# Editing a minibinder against an LprI family protein

The target is a lysozyme inhibitor LprI family protein from an unclassified Microcoleus: MNYMQLRKVLYNVGFSVLAVISFNQIAIAINYNTFSGFLTAQQPNCSKPITDRELRICSQLHYDRENSKLNRVYNQLQQQLPNNRKQQLIESQKLWIAFRDAHCDFRRSRVAGGTADPIIYYGCLAQLTKLRASELTGYTQNQIPVPISPNLEIPDRKLNQIYQQLMGKIEPKYQDKLRLVHRAWIPFRDANCEFESSQAGTSREFCRVRMTEQQGDRLTELGEMFF

The starting design is an 89-residue minibinder: DDKMKRRMRVWLKDFAPDQYEDWLRENGDDDDDDDDDDDFDDFVDAFMDALSSGSSSSDSPIGAQATDPMKRLMRELFGDDFDDFLRRR

Modelled complex:
Amino acid sequence: MNYMQLRKVLYNVGFSVLAVISFNQIAIAINYNTFSGFLTAQQPNCSKPITDRELRICSQLHYDRENSKLNRVYNQLQQQLPNNRKQQLIESQKLWIAFRDAHCDFRRSRVAGGTADPIIYYGCLAQLTKLRASELTGYTQNQIPVPISPNLEIPDRKLNQIYQQLMGKIEPKYQDKLRLVHRAWIPFRDANCEFESSQAGTSREFCRVRMTEQQGDRLTELGEMFF
Amino acid sequence: DDKMKRRMRVWLKDFAPDQYEDWLRENGDDDDDDDDDDDFDDFVDAFMDALSSGSSSSDSPIGAQATDPMKRLMRELFGDDFDDFLRRR
């Protein structure tokens, strides 16, 4: 196990699969809300932040809270599963992290280097992490959302249309990042739906439809951010 | 200003989750499910009103001292469209 990599991820980025997988039994109870000693020494009022720095610190603290919730439910779910399903969940979670990071790197890209950049980035990470924690909670309770559409026909066509429209609207420097989002999303979708297909009350197809609807909604939102 | 509201809605999900939660505690119905999109739309309206009025009431999602920093960030996000929004309001 890569202990030195785990430690660096927790203090520098805090988003890697290694932090979730390697850290789940030992370091989750470590002080995740103090990833920076400076944050514990000066805690801003996050309901009424005043400065750009306070906004950035508060966005990071928000992400840290959501990440802690995800780690707790991930560990709970892992303990419930037989070994073959544990491996499927590990693979799904690794690919989810790659997708989350690619998506949020794209979402921040128009403000890259500006004051809003880290605020948008941590906010994006927090929202996807909150969603993932809710999904994993659903697996622990066998409460899995049913997709709106009955099959892939319309959601798949809508996702492709939204993707092509967004690709055509954005400058070339953003196009590469959007391609990375799509390339990260596909294997995540497949691995997550492989994992989910063993749960009662769902199926591989229900999972694929639901995830395609969600990705369509996410790309529609991204279109509003670039114009 | 439906376009600006759609843009603001998208950015505020990332930008102001703590302000939304605080606003909900003051302005939300205790019987709500907390996943009601109408509450977030009301928050977006309140946020936009606070930016355009230049002042805050006790139930504003933006503290009085935070209005100028927030406007700077909104200009970074929306450029001239934000200034146009302020002039129209």
């Amino acid at each position: 196990m890569n202990y030195m990599q785990l430690r660096k991820v927790l203090y520098n980025v805090g988003f890697s699969v290694l932090a979730v997988i390697s850290f789940n039994q030992i370091a989750i109870a470590i002080n995740y809300n103090t990833f920076s000693g400076f944050l514990t020494a000066q805690q801003p009022n996050c309901s009424k932040p005043i400065t750009d720095r306070e906004l950035r610190i508060c966005s990071q603290l928000h992400y840290d809270r959501e990440n802690s919730k995800l780690n707790r439910v991930y560990n709970q779910l892992q303990q419930q599963l037989p070994n073959n399903r544990k491996q499927q969940l590990i693979e799904s979670q690794k690919l989810w992290i790659a997708f989350r990071d690619a998506h949020c790197d794209f979402r921040r890209s128009r403000v890259a280097g500006g004051t809003a950049d880290p605020i948008i980035y941590y906010g994006c990470l927090a929202q996807l992490t909150k969603l993932r924690a809710s999904e994993l909670t659903g697996y622990t309770q066998n409460q899995i959302p049913v997709p709106i559409s009955p099959n892939l026909e319309i959601p798949d066509r809508k996702l492709n249309q939204i993707y092509q429209q967004l690709m055509g609207k954005i400058e070339p420097k953003y196009q590469d990042k959007l391609r990375l989002v799509h390339r990260a999303w596909i294997p995540f979708r497949d691995a997550n739906c492989e994992f989910e297909s063993s749960q009662a009350g769902t199926s591989r197809e229900f999972c694929r439809v639901r995830m395609t609807e969600q990705q369509g909604d996410r790309l529609t939102e991204l279109g509003e951010m670039f114009f | 200003d439906d376009k600006m509201k759609r843009r603001m809605r998208v950015w505020l999900k990332d930008f102001a989750p703590d302000q939304y939660e605080d606003w909900l505690r003051e302005n939300g119905d205790d019987d709500d499910d907390d996943d009601d999109d109408d509450d977030f739309d009301d928050f977006v309206d309140a946020f936009m009103d606070a930016l355009s009025s230049g002042s805050s009431s006790s139930d504003s999602p933006i503290g009085a001292q935070a209005t100028d920093p927030m406007k700077r960030l909104m200009r970074e996000l929306f450029g001239d469209d934000f200034d146009d929004f302020l002039r129209r309001r």

Binder helix 1 lies against target Arg107, Ile119, Ile120 and the stretch from Glu221 to Phe227. Helix 2 meets target Cys46, Pro49, His62 and Arg65, while helix 4 spans patches around target Ile50 and Ala116.

All structures and binding effects here are computed predictions, not laboratory measurements. Each variant is compared with the baseline, the best design so far.

## 1. D14Y

In what direction, if any, would D14Y move binding to the target?

Prediction: Downward. Binder Asp14 forms a salt bridge with target Arg107 and sits against Gly123 and Cys124. Tyrosine trades these for contact with target Gln127, which suggests that a small, negative side chain suits this spot.

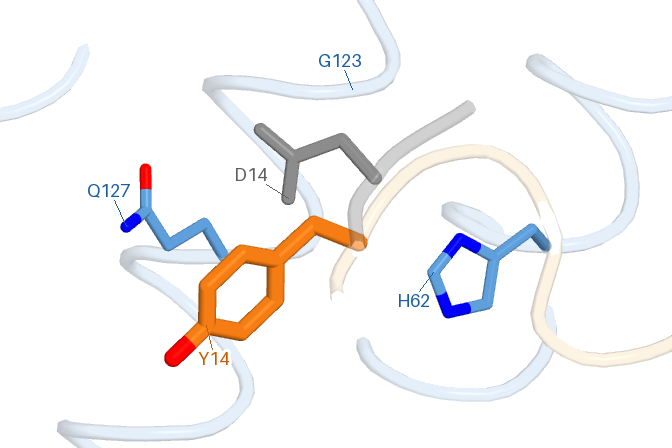
D14Y, with the old binder overlaid on the new pose, shows the old side chain in gray, the new in orange, and target His62, Gly123 and Gln127 in blue. Throughout, dashed lines are the polar contacts of just the one model drawn; the description keeps to bonds found in a majority of the models.

## 2. R7M

Would you rate R7M as positive, negative or null for affinity?

Prediction: Negative, most likely. Binder Arg7 rests against target Phe227 and hydrogen-bonds to its backbone. Methionine's side chain cannot donate that bond and only grazes target Glu224. Binder Arg6 also loses its salt bridge to Glu224, so this end of the helix probably loosens.

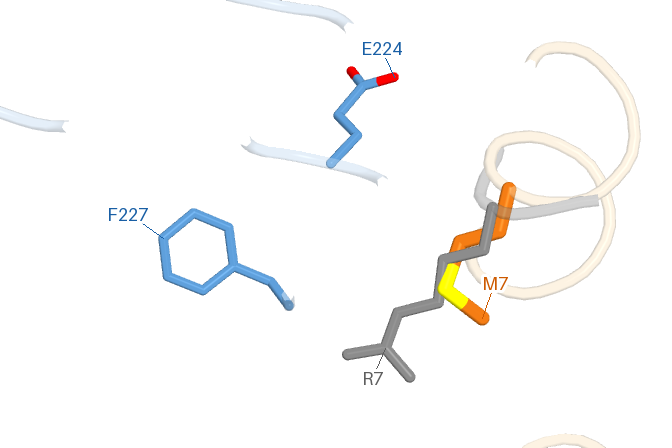
R7M beside target Glu224 and Phe227.

## 3. F15M

Is it true, as my colleague thinks, that the F15M variant binds more poorly than the baseline?

Prediction: No, binding is comparable, and the baseline stays. Like binder Phe15, methionine lies against target Ile119 and Ile120. This hydrophobic patch appears to accept a flexible nonpolar chain about as readily as a ring.

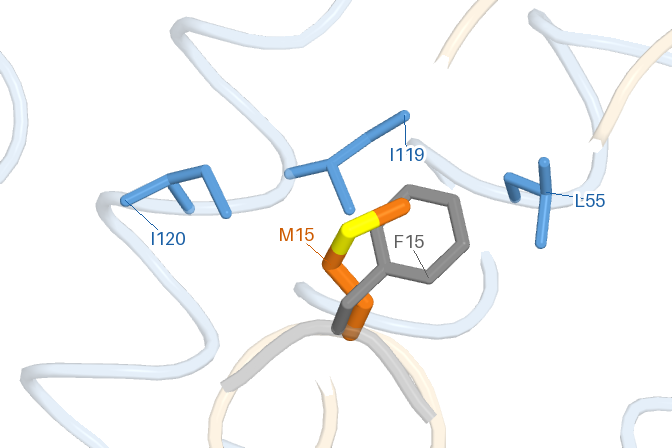
F15M with target Leu55, Ile119 and Ile120.

## 4. P17I

Which way, if at all, would P17I shift binding?

Prediction: Neither way; it stays about level, and the edit is not kept. Binder Pro17 touches target His62, whereas isoleucine finds no lasting partner. Binder Val10 also loses its backbone hydrogen bond to target Arg107 and its contact with Glu224, and binder Lys13 loses its salt bridge to target Glu221. Those losses evidently need not lower predicted binding.

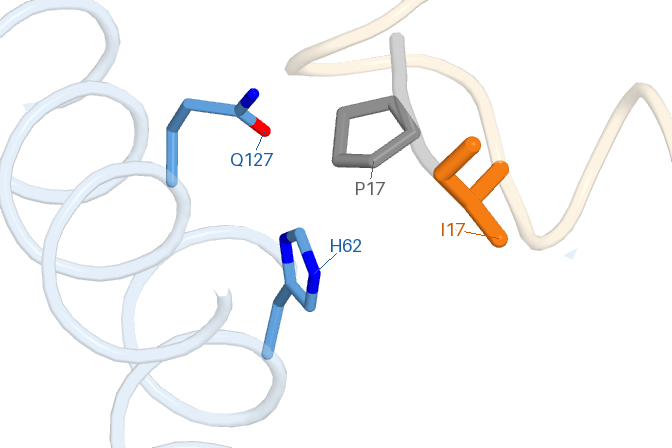
P17I near target His62 and Gln127.

## 5. K13E

Is K13E positive, negative or null for affinity?

Prediction: Negative, most likely. Binder Lys13 pairs with target Glu221, and glutamate puts a second negative charge beside that acid. Since P17I loses the bridge without evident cost, the added repulsion may matter more than the missing attraction.

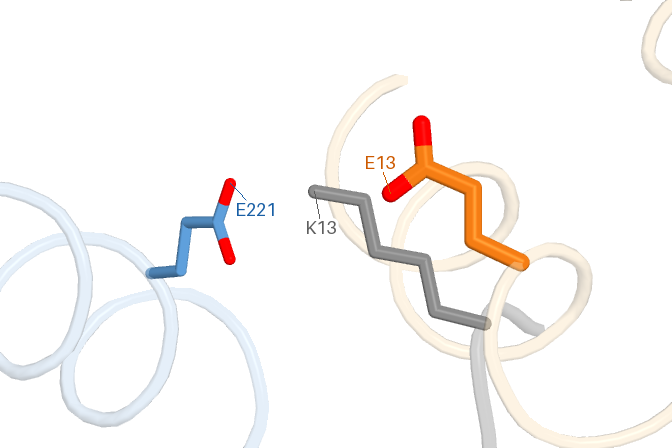
K13E next to target Glu221.

## 6. L73F

My colleague expects the L73F variant to bind less well than the baseline. Do you agree?

Prediction: Yes, it binds less well. Binder Leu73 fits against target Thr115, Ala116 and Ile119, and phenylalanine keeps only the last two. Both side chains are hydrophobic, so the trouble is plausibly the ring's size or shape.

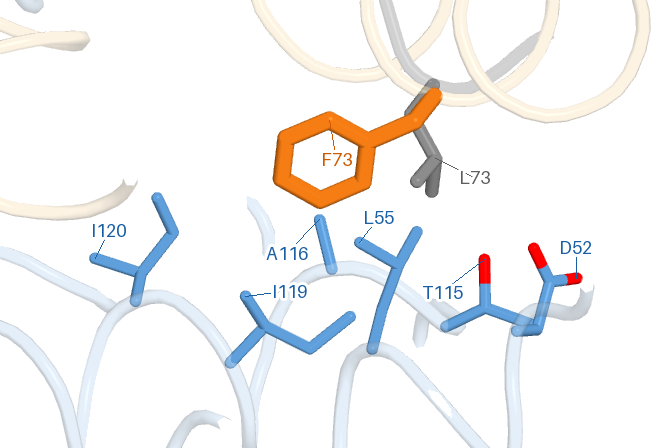
L73F among target Asp52, Leu55, Thr115, Ala116, Ile119 and Ile120.

## 7. S60K

In what direction, if any, would S60K move binding?

Prediction: Downward. Ser60, in a binder loop, makes a backbone hydrogen bond to target Lys48. The new lysine holds no stable contact, and binder Trp11 slips off target Ile120. Because the lost bond uses the backbone, the side chain may act by changing how the loop sits.

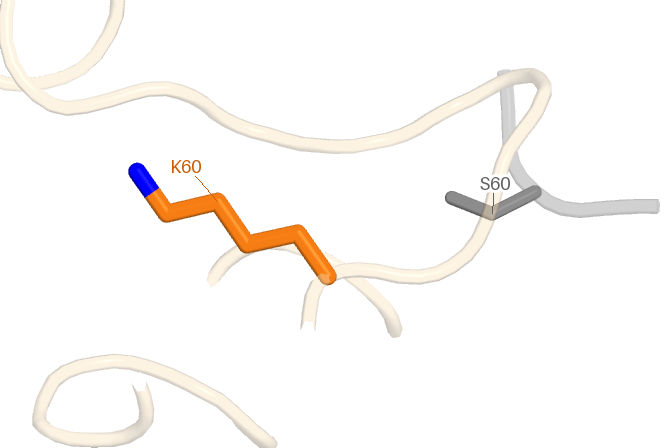
S60K, with the old binder overlaid on the new pose and no target residue near enough to draw.

## 8. R72Y

How would you rate R72Y for affinity: positive, negative or null?

Prediction: Strongly negative, most likely. Arg72, on binder helix 4, forms a salt bridge with target Asp52, which neutral tyrosine cannot do. The variant cannot be placed reliably on the target, so its contacts are unknown. The charge pair may be an important anchor.

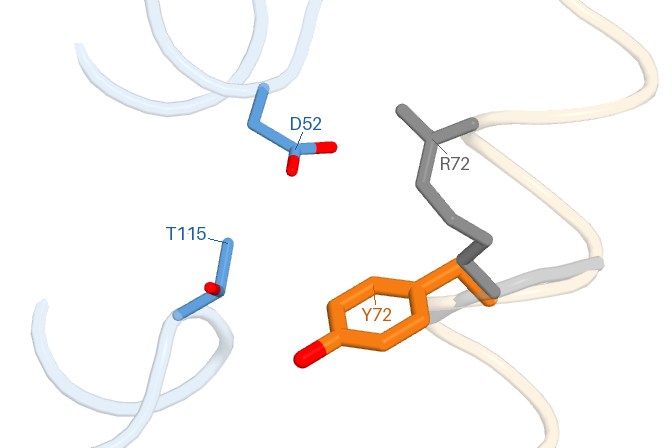
R72Y with target Asp52 and Thr115.

## 9. S60E

Does the S60E variant bind more poorly than the baseline, as my colleague suspects?

Prediction: Yes, binding weakens. Glutamate loses binder Ser60's backbone bond to target Lys48 and finds no replacement, while binder Gln19 leaves target Pro49. With both charges disfavored here, serine's small size or its effect on loop shape is a likelier explanation than electrostatics.

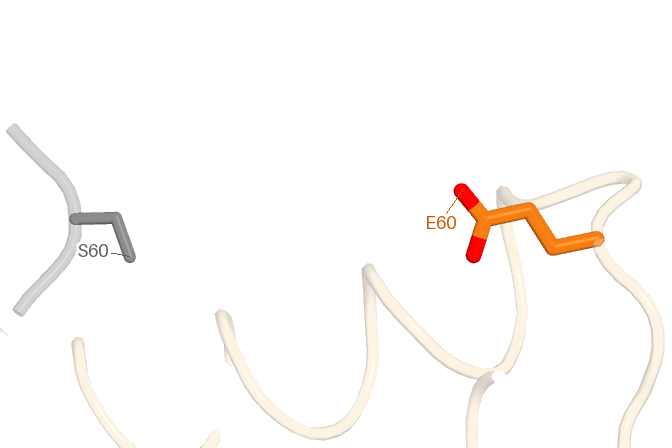
S60E, with the old binder superposed on the new pose and no target residue within drawing range.

## 10. P17A

Which way, if any, would P17A move binding?

Prediction: Downward. Alanine keeps binder Pro17's contact with target His62, yet fares worse than the baseline, while isoleucine loses that contact harmlessly. The local contacts do not explain this, though the loss of binder Ser60's bond to target Lys48 may contribute.

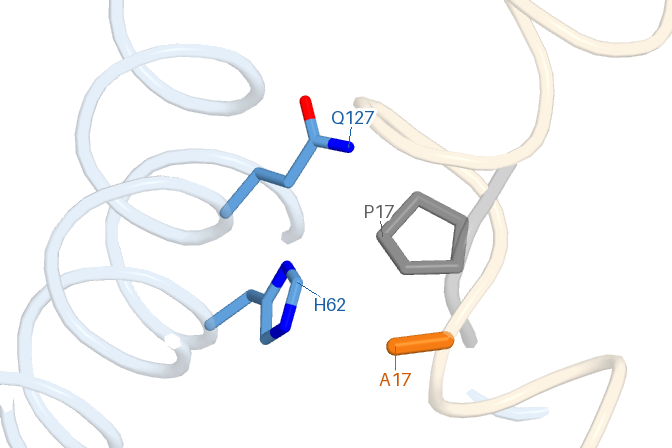
P17A near target His62 and Gln127.

## 11. D14L

Would you call D14L positive, negative or null for affinity?

Prediction: Negative, most likely. Like tyrosine, leucine touches target Gln127 but gives up binder Asp14's contacts with target Arg107, Gly123 and Cys124. Two larger, uncharged replacements now point to the value of aspartate's charge, compactness or both.

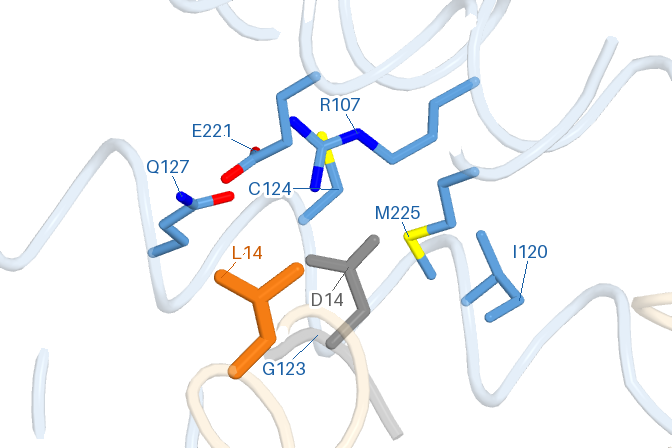
D14L amid target residues including Arg107, Gly123, Cys124 and Gln127.

## 12. P69L

My colleague thinks the P69L variant binds more poorly than the baseline. What is your opinion?

Prediction: It binds more strongly, and becomes the baseline. Pro69, on binder helix 4, touches only target Ile50. Leucine also reaches Thr51, Asp52 and Leu55, probably burying more surface. Binder Lys3 and Gln19 gain hydrogen bonds to the backbones of target Phe227 and Cys46, respectively, which may help too.

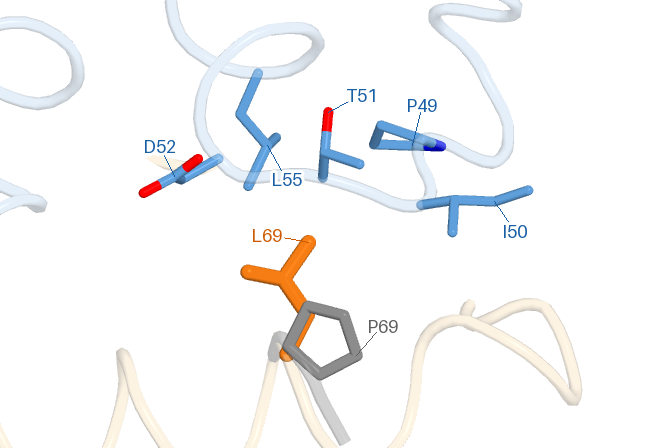
P69L with target Pro49, Ile50, Thr51, Asp52 and Leu55.

## 13. D18L

In what direction, if any, would adding D18L move binding?

Prediction: Upward, so D18L joins P69L in the baseline. Asp18, on binder helix 2, touches target Cys46 and forms a salt bridge with Arg65. Leucine instead settles against target Cys58 and His62. Nonpolar packing seems to outweigh the bridge, perhaps because a charged group pays to shed its water on binding.

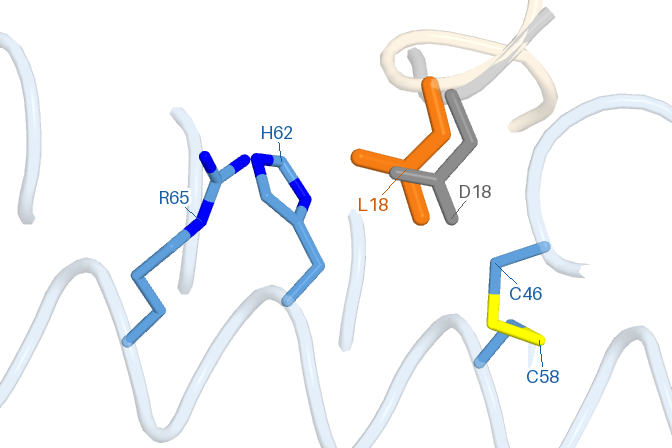
D18L with target Cys46, Cys58, His62 and Arg65.

## 14. F78L

Is F78L positive, negative or null for affinity?

Prediction: Positive, most likely, and the edit is carried forward. Neither residue at this position on binder helix 4 keeps a contact with the target, so the benefit is presumably indirect. Binder Leu77 now touches target Ala116, binder Arg7 bonds to the backbone of target Met225, and binder Ser60 recovers its bond to target Lys48. A smaller side chain may let the binder settle more closely.

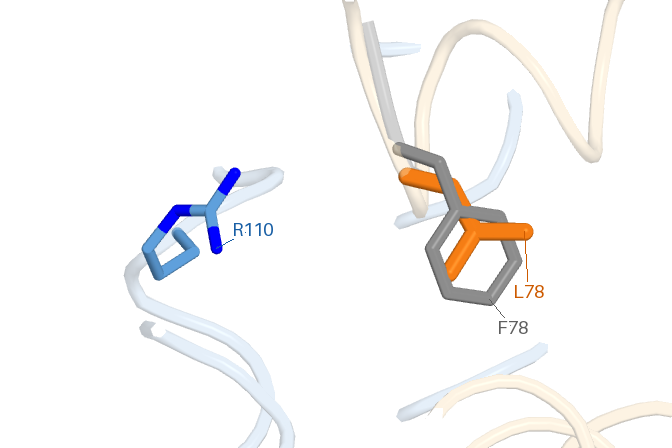
F78L with target Arg110.

## 15. P61H

Is it true, as my colleague believes, that the P61H variant binds more weakly than the baseline?

Prediction: Yes, and the edit is dropped. Pro61, in the binder loop, only brushes target Ser47 and Lys48, and histidine makes no lasting contact. Binder Gln19 and Asp22 lose their packing against target Pro49 and Ser47, although Asp22 gains a hydrogen bond to Ser47. Binder Glu21 also comes near the like-charged target Glu66. Proline's rigidity may help keep this region in place.

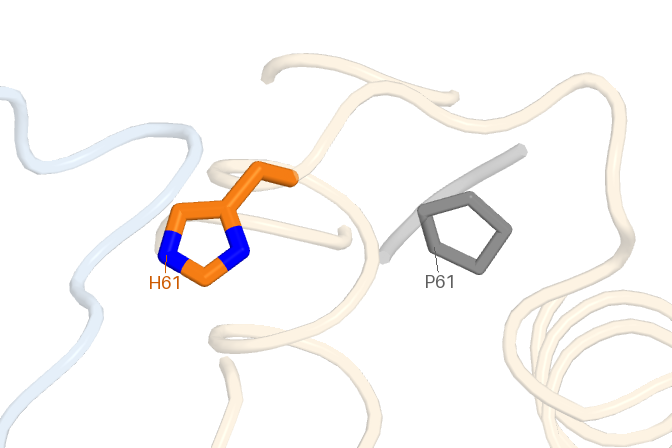
P61H, with the old binder overlaid on the new pose and no target residue close enough to show.

## What this target wants

The best design carries D18L, P69L and F78L and is predicted to bind far better than the start: DDKMKRRMRVWLKDFAPLQYEDWLRENGDDDDDDDDDDDFDDFVDAFMDALSSGSSSSDSPIGAQATDLMKRLMRELLGDDFDDFLRRR

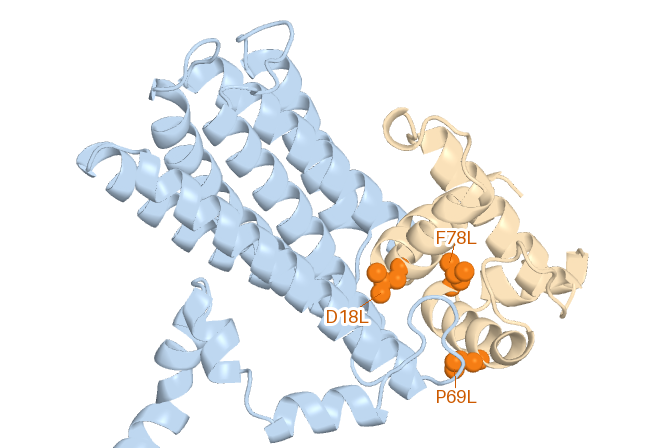
The final complex, with the target pale blue, the binder pale orange and the changed side chains as orange spheres.

The predictions favor a hydrophobic center, with binder Val10, Trp11, Phe15, Met70, Leu73 and Leu77 covering target Leu55, Ala116, Ile119, Ile120 and Met225. Position 15 tolerates methionine, while position 73 prefers leucine to phenylalanine. Leucine is also favored at 18 and 69, where it adds packing, and at 78, where it seems to act indirectly.

Around that center, they favor keeping binder Arg72 with target Asp52, binder Asp14 with target Arg107, and binder Arg7 within hydrogen-bonding reach of the target's C-terminal backbone. Salt bridges need judging individually, since the one at binder position 18 is better traded for packing.

The changes to avoid, on these predictions, are bulky neutral residues at binder position 14, tyrosine at 72, methionine at 7, an acid at 13 and alanine at 17. The loop's Ser60 and Pro61 are also best kept: despite their slight contact with the target, every replacement tried lowers predicted binding.